The site considered here, on the HNH nuclease domain-containing protein from Pyxidicoccus fallax, poses a problem of mixed chemistry. A helix exposes nonpolar side chains among charged and polar ones, beside a largely polar loop, and any polar group that a binder covers gives up water and needs another partner. The binder is a helical minibinder of 80 residues. All structures and binding outcomes below are computational estimates, and none has been measured.

Target sequence: MQRLAEVLPPFDPRSLEDGRSSTLVSLIRRQGQGMFRQDLLGAYDGRCALTGCGVPEVLEAAHLIPYRGRSTNHPRNGVLLRSDLHALFDQRLLSFDGRTYRARLDPSLKGTEYEELDGRKLRLPRERSLWPDVAALARRTG

Starting binder sequence: SAKELARLWDQIEEIVLAILEIIDNNGDPKEVKKLLKQILKVYKKMPKKDKKSVMHIYDLGKDLEPIFEERLKRAAEANN

Predicted complex (target, then binder):
């Protein structure tokens, strides 16, 4: 039986200097992600795009095209979602139709509390220039 | 030397933290540009093996500029 220590990279204290670079990279990326979150909170009036939930502590900025740097932190590459819906979206159990902006649920969610969300229209930003990008939504459909 | 390399990395860290503080406080984008240029000055002094890491940090910081500027524009537009 394989032990956890045998599958993890070995700890090497000599590589701790690389930690400075890695830490700074992480701080800069967090700043960009934080700005992305603030942009989506503004665009969606602080409410989940699907449920209307306005509790900021459970709202998350979901990337349509997964994070790859600044180009993916644009508001049109995001939707503001309640955290459980963000998890479903990342697992491709929830998607949005690029023509209608309606939610589509994977059949495995039939009979769950999520079933009622199937077909529901997104609560889109008032400013149309901030609506989710159609091509980006199409890439997320399963 | 190890001491000199550590001092160069201290300078990079100080510059990056200053950039992030300006952005966090909705400060002046011209100051962010100045600080990014200072990263390039430190880059020139770095050993060859560290130059890639510093350029990566610079590129990520450059990526924040247009996002920060757009955010400031949007805040101004919200005031009509």
């Amino acid at each position: 039986m394989q032990r956890l220590a045998e599958v993890l990279p070995p700890f090497d204290p000599r590589s701790l200097e690389d930690g400075r670079s890695s830490t700074l990279v992480s701080l800069i990326r967090r700043q960009g992600q934080g700005m992305f979150r603030q942009d989506l909170l503004g665009a969606y009036d602080g409410r989940c795009a699907l449920t209307g939930c306005g509790v900021p502590e459970v709202l998350e900025a979901a990337h349509l095209i997964p994070y790859r740097g600044r180009s993916t932190n644009h508001p049109r590459n995001g939707v503001l979602l309640r955290s459980d819906l963000h998890a479903l979206f990342d697992q491709r159990l929830l998607s949005f139709d690029g023509r209608t902006y309606r939610a589509r649920l994977d059949p495995s969610l039939k009979g769950t509390e999520y079933e009622e969300l199937d077909g529901r229209k997104l609560r889109l930003p008032r400013e149309r220039s901030l609506w989710p990008d159609v091509a980006a939504l199409a890439r997320r459909t399963g | 030397s190890a001491k000199e390399l550590a001092r160069l990395w201290d300078q990079i860290e100080e510059i990056v933290l200053a950039i992030l503080e300006i952005i966090d406080n909705n400060g002046d984008p011209k100051e962010v540009k100045k600080l990014l240029k200072q990263i390039l000055k430190v880059y020139k002094k770095m050993p060859k093996k560290d130059k890639k890491s510093v350029m990566h940090i610079y590129d990520l910081g450059k990526d924040l500029e247009p996002i920060f500027e757009e955010r400031l524009k949007r805040a101004a537009e919200a005031n009509n």

Swaps always refer to binder residues. Each mutant is built on, and compared with, the best design so far, called the baseline.

## Mutant 1: Pro66Lys

Pro66Lys replaces a proline in helix 3, whose contacts are unknown because the starting design cannot be placed reliably on the target. Computed binding goes up, and the mutant becomes the baseline. Lys66 makes no lasting contact with the target, so the benefit is probably indirect: proline interrupts backbone hydrogen bonding, and removing it may let helix 3 form a more regular binding surface.

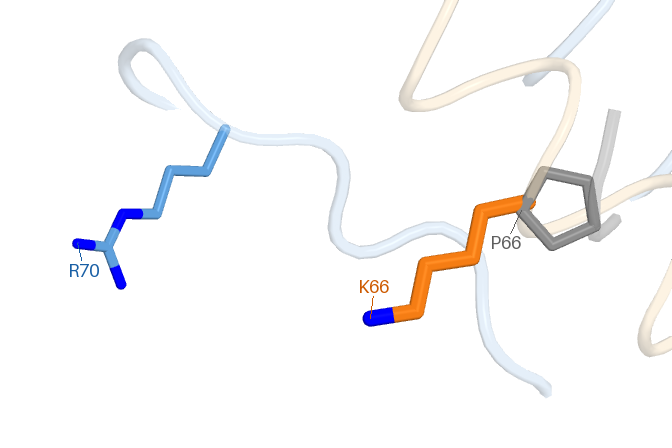
Pro66Lys near target Arg70, with the old side chain in gray, the new one in orange and target residues in blue. Dashes in these pictures mark polar contacts in a single prediction; the discussion ignores those that don't recur across predictions.

## Mutant 2: Leu60Ile + Ile67Val

Both swaps lie in helix 3, where Leu60 rests on target Val25, Ile28 and Tyr67, and Ile67 on target Asn73. Computed binding goes down sharply, leaving no reliable binding mode, and the baseline stands. Moving a branch toward the backbone at 60 or shortening the side chain at 67 may spoil the fit, but the effects cannot be separated.

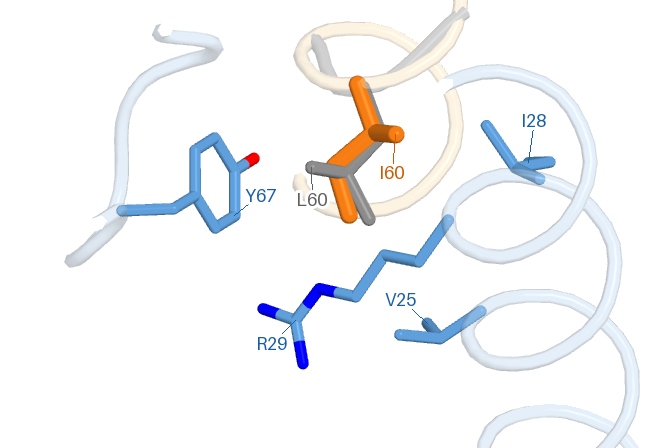
Leu60Ile, overlaid on the earlier design's pose, with target Val25, Ile28, Arg29 and Tyr67.

## Mutant 3: Val16Trp + Ile57Phe

Aromatic rings replace Val16 in helix 1, which touches target Leu24 and Ile28, and Ile57 in helix 3, which also touches target Leu24. The result is a large drop in computed binding, and the pair is discarded. The binder no longer docks convincingly, perhaps because there is too little room for one or both rings where the two helices converge.

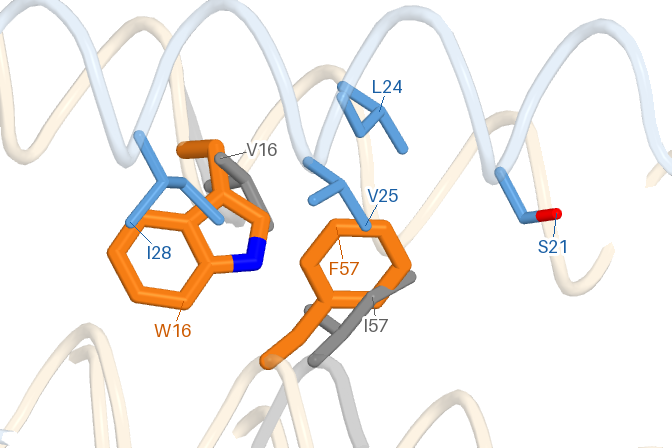
Val16Trp + Ile57Phe with target Ser21, Leu24, Val25 and Ile28.

## Mutant 4: Lys49Glu + Ile57Ala

This mutant reverses the charge of Lys49, a helix 3 residue with no persistent target contact, and trims Ile57, which sits against target Leu24. Computed binding goes far down, so neither swap is kept. No dependable complex emerges. Alanine plausibly leaves a gap in the nonpolar contact, although the charge reversal may also contribute.

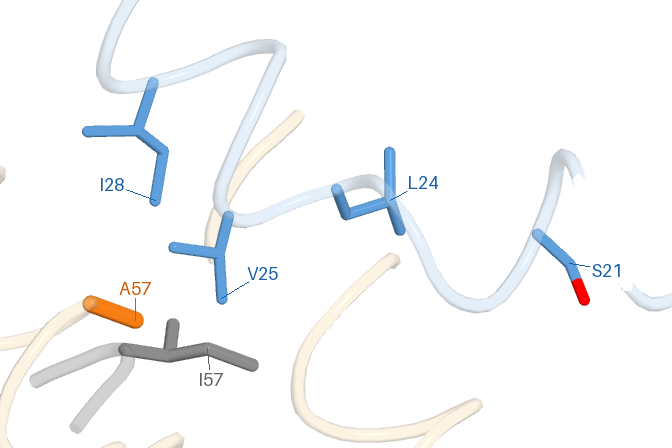
Ile57Ala with target Ser21, Leu24, Val25 and Ile28.

## Mutant 5: His56Phe

His56Phe changes a helix 3 residue that only grazes target Val25 and Arg29. Computed binding holds about level, and the baseline is retained. The phenyl ring settles against target Val25, a reasonable nonpolar match that apparently adds little by itself.

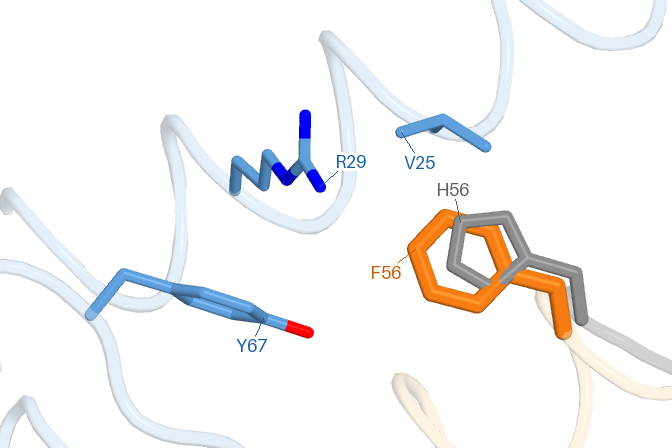
His56Phe with target Val25, Arg29 and Tyr67.

## Mutant 6: Leu64Met

In helix 3, Leu64 lies against target Ile28, Gln31 and Met35. With methionine in its place, computed binding goes down, and the swap is set aside. The mutant has no well-defined placement, so contacts cannot explain the loss. With the present neighbors, a more flexible side chain may hold the interface less firmly.

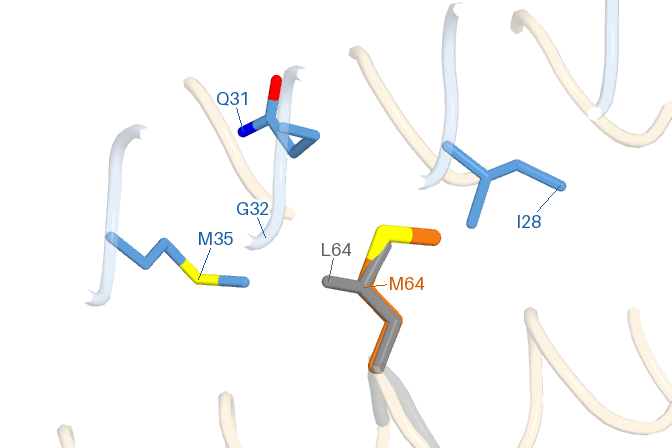
Leu64Met with target Ile28, Gln31, Gly32 and Met35.

## Mutant 7: Leu20Asn

Leu20Asn puts a small amide in helix 1, where leucine covers target Leu27 and Gln31. Computed binding falls steeply, and the baseline keeps its leucine. The binder loses its defined position, which suggests that this spot needs nonpolar surface. Asparagine is costly to bury against a leucine and also favors helices less.

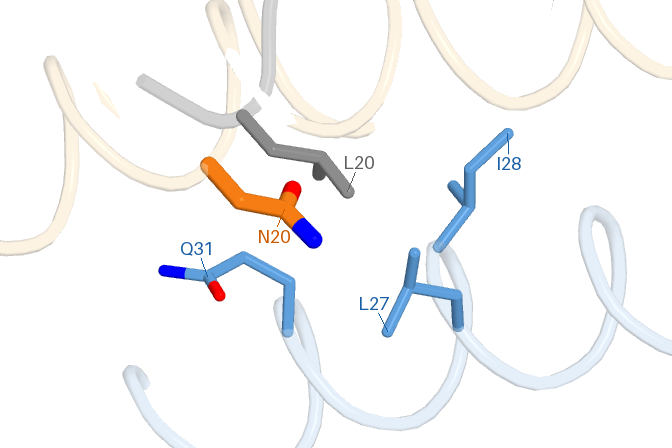
Leu20Asn with target Leu27, Ile28 and Gln31.

## Mutant 8: Leu64Thr + Arg71Ile

Of these helix 3 residues, Leu64 contacts target Ile28, Gln31 and Met35. Arg71 lies on target Met35 and Asp39, forming a salt bridge with the latter and a hydrogen bond to target Gln38. Swapping both sends computed binding far down, and the mutant, which cannot be placed reliably, is dropped. Threonine offers less nonpolar surface and isoleucine cannot pair with a charge, so either could be responsible.

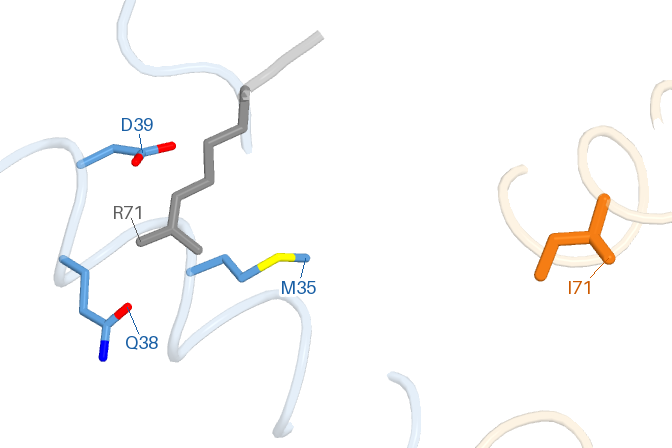
Arg71Ile, overlaid on the earlier design's pose, with target Met35, Gln38 and Asp39.

## Mutant 9: Asp63Lys + Leu64Gln

Lysine replaces Asp63, which brushes target Tyr67, Arg70 and Ser71 from helix 3, while glutamine replaces Leu64 over target Ile28, Gln31 and Met35. Computed binding goes down by a wide margin, and the baseline is unchanged. With no credible complex to inspect, two explanations remain open: lysine may repel target Arg70, and glutamine may bury a polar group among nonpolar ones.

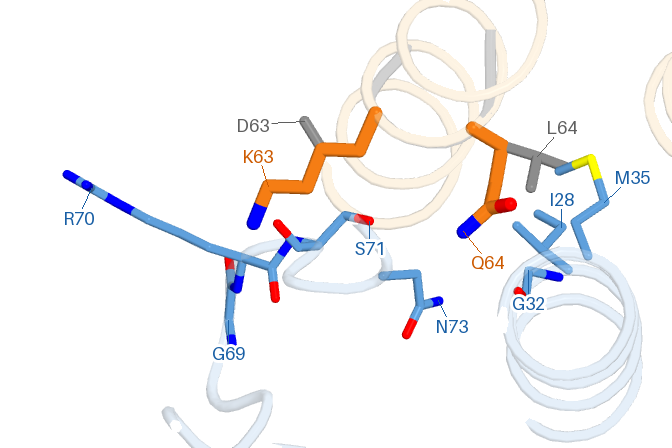
Asp63Lys + Leu64Gln, overlaid on the earlier design's pose, with target Ile28, Met35, Arg70, Ser71 and nearby residues.

## Mutant 10: Leu20Phe + His56Phe

Phenylalanine replaces both Leu20, which covers target Leu27 and Gln31, and His56, at the fringe of target Val25 and Arg29. Computed binding goes up, and both swaps enter the baseline.

Phe20 keeps the leucine's partners and adds target Ile28, while Phe56 rests on target Val25. Binder Ile12 now reaches target Leu24, and binder Arg71 hydrogen-bonds to the backbone of target Met35, although binder Ile23, Leu64 and Arg71 each lose some packing. Because His56Phe alone changes little, the broader nonpolar surface at 20 is the likelier cause.

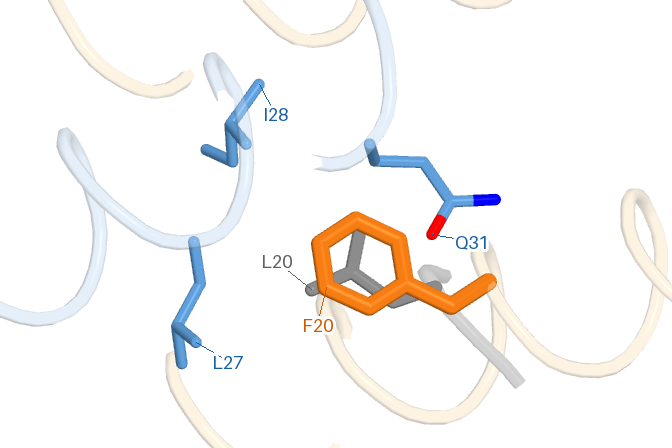
Leu20Phe with target Leu27, Ile28 and Gln31.

## Mutant 11: Asp24Asn + Gly61Leu

Asp24 in helix 1 hydrogen-bonds to target Gln31, and Gly61 in helix 3 scarcely reaches target Ile28. With both swapped, computed binding rises, making this the new baseline. Asn24 preserves the hydrogen bond and Leu61 packs against target Ile28. Binder Asp63 gains a hydrogen bond to target Ser71, while binder Ile12 leaves target Leu24. Leucine may fill a hollow and stiffen the helix, but removing the charge at 24 could matter too.

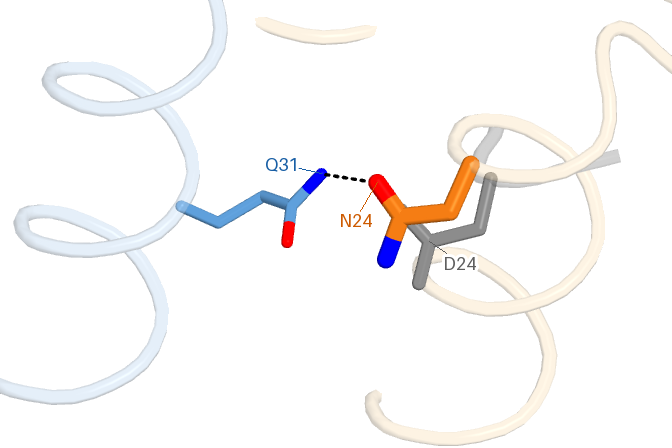
Asp24Asn with target Gln31.

## Mutant 12: Asp63Leu

Asp63Leu removes a carboxylate that lies against target Arg70 and Ser71 and hydrogen-bonds to the serine's backbone and side chain. Computed binding goes down, so aspartate stays. Leucine retains only packing against target Ser71, which suggests that this loop is better served by a polar partner.

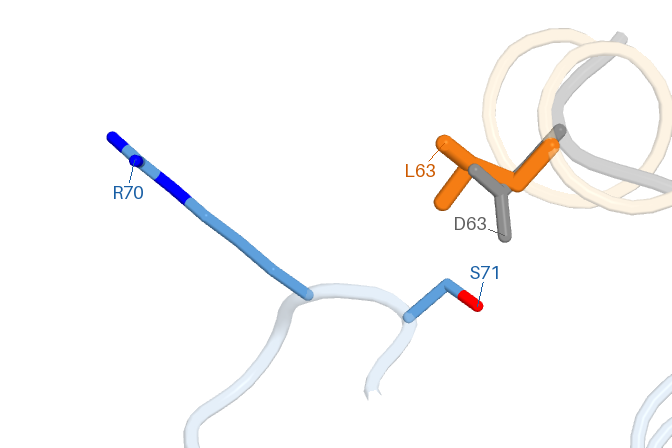
Asp63Leu with target Arg70 and Ser71.

## Mutant 13: Phe20Leu + Ile67Leu

Leucine replaces Phe20, which spans target Leu27, Ile28 and Gln31, and Ile67, which touches target Met35 and Asn73. The pair lowers computed binding and is not carried forward. Leu20 meets the same partners as the ring, and Leu67 lies on target Asn73 and His74. Among other shifts, binder Asn24 loses its hydrogen bond to target Gln31 and binder Ile57 leaves target Ile28. Either swap may have reseated the helices less favorably.

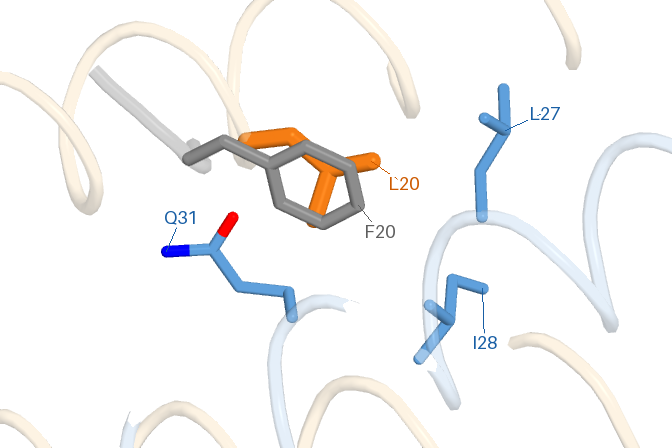
Phe20Leu with target Leu27, Ile28 and Gln31.

## Mutant 14: Glu13Leu + Phe20Leu

Both swaps fall in helix 1. Glu13 forms a salt bridge with target Arg20 and touches target Leu24, while Phe20 covers target Leu27, Ile28 and Gln31. Computed binding goes down sharply, no trustworthy arrangement remains, and the baseline holds. Both mutants that remove the ring at 20 fare worse, which hints at its value, though neither isolates it.

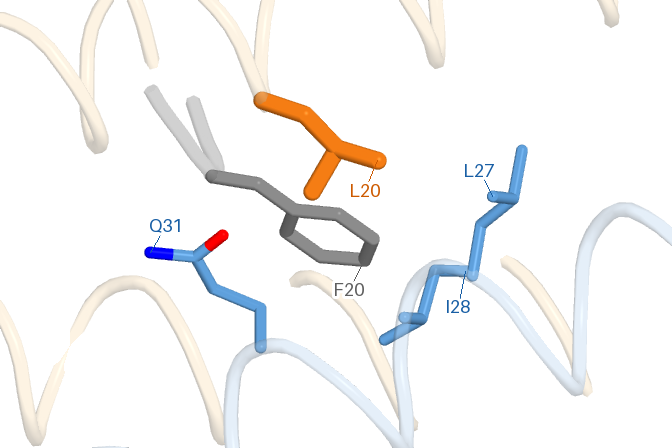
Phe20Leu beside target Leu27, Ile28 and Gln31.

## Mutant 15: Trp9Glu + Asp63Glu

Trp9 in helix 1 lies across target Arg20, Ser21 and Leu24, with a backbone hydrogen bond to that arginine. Asp63 touches target Arg70 and hydrogen-bonds to target Ser71. Glutamate at both positions leaves computed binding about the same, and the mutant is not adopted. Glu9 forms a salt bridge with target Arg20, whereas Glu63 only skims the loop. A gain may offset a loss, or both changes may matter little.

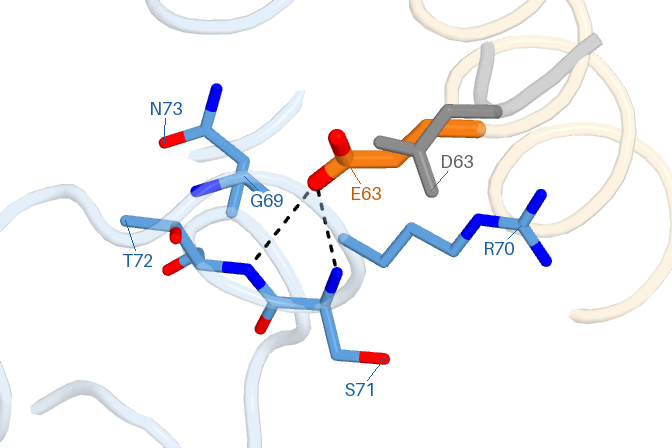
Asp63Glu with target Gly69, Arg70, Ser71, Thr72 and Asn73.

## Mutant 16: Glu13Val

Glu13Val removes the acid that pairs with target Arg20 and leans on target Leu24. There is little change in computed binding, and the baseline keeps glutamate. Valine packs against both residues without the salt bridge, and binder Trp9 loses its backbone hydrogen bond to target Arg20. These polar links appear dispensable, or else nonpolar contact compensates.

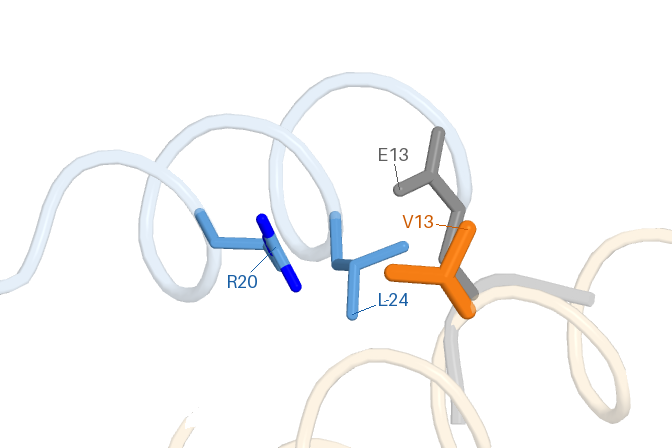
Glu13Val with target Arg20 and Leu24.

## Mutant 17: Leu64Met + Phe68Tyr

In helix 3, Leu64 now contacts target Ile28 and Gln31, and Phe68 lightly touches target Met35. Computed binding goes up with the two swaps, and both are kept. Met64 adds target Met35 to the leucine's partners, Tyr68 remains marginal, and binder Ile67 trades target Met35 for target His74. Since Leu64Met alone lowers computed binding in mutant 6, its fit here probably depends on Tyr68 or on the swaps adopted in between.

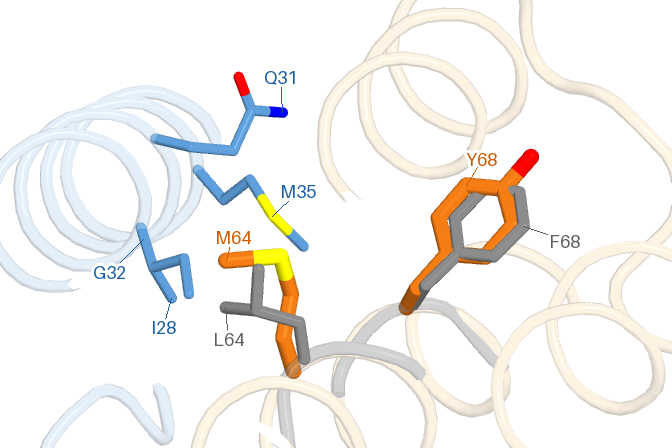
Leu64Met + Phe68Tyr with target Ile28, Gln31, Gly32 and Met35.

## Mutant 18: Phe56Ile + Leu60Ala

Smaller side chains replace Phe56, which rests on target Val25, and Leu60, which rests on target Val25 and Ile28. Computed binding is essentially unchanged, and the baseline stands. Ile56 only grazes target Val25, as Ala60 does target Ile28. The thinner contacts do not explain this tolerance, though binder Phe20 and Leu61 may now cover target Ile28 adequately.

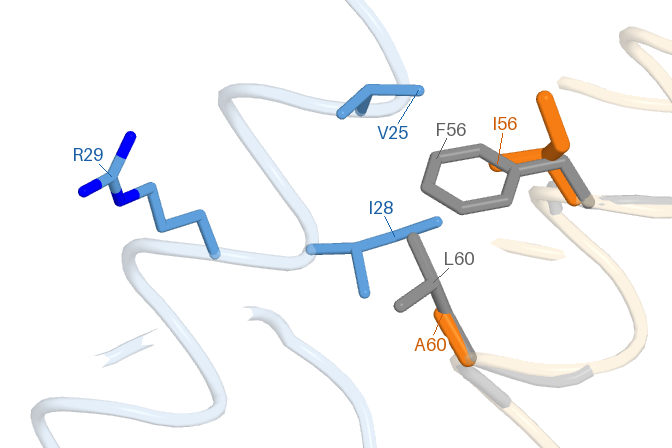
Phe56Ile + Leu60Ala with target Val25, Ile28 and Arg29.

## The final design and what the target favors

The best design is mutant 17, which carries Leu20Phe + Asp24Asn + His56Phe + Gly61Leu + Leu64Met + Pro66Lys + Phe68Tyr. Its computed binding is far above that of the start, and its interface is predicted with confidence.

Final binder sequence: SAKELARLWDQIEEIVLAIFEIINNNGDPKEVKKLLKQILKVYKKMPKKDKKSVMFIYDLLKDMEKIYEERLKRAAEANN

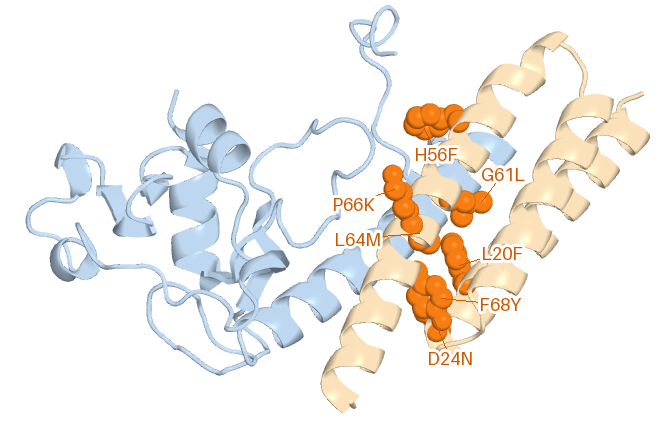
The final complex, with the target in pale blue, the binder in pale orange and side chains that differ from the start as orange spheres.

The predictions favor two uninterrupted helices presenting a nonpolar face to target Leu24, Leu27, Ile28 and Met35. On the binder, that means an aromatic ring at 20, moderate aliphatic side chains at 16 and 57, and leucine or methionine at 64, depending on context. Leu61 joins this face, although it is tested only alongside Asn24. Around it, binder Asn24 hydrogen-bonds to target Gln31, binder Asp63 hydrogen-bonds to target Ser71, and binder Arg71 and Arg74 pair with target Asp39. Once this interface is established, binder positions 9, 13, 56 and 60 tolerate some change.

The predictions disfavor proline at binder position 66, asparagine at 20 and leucine at 63. With less certainty, because the swaps come in pairs, they also argue against aromatic bulk at 16 and 57, alanine at 57, polar side chains at 64 and the loss of arginine at 71.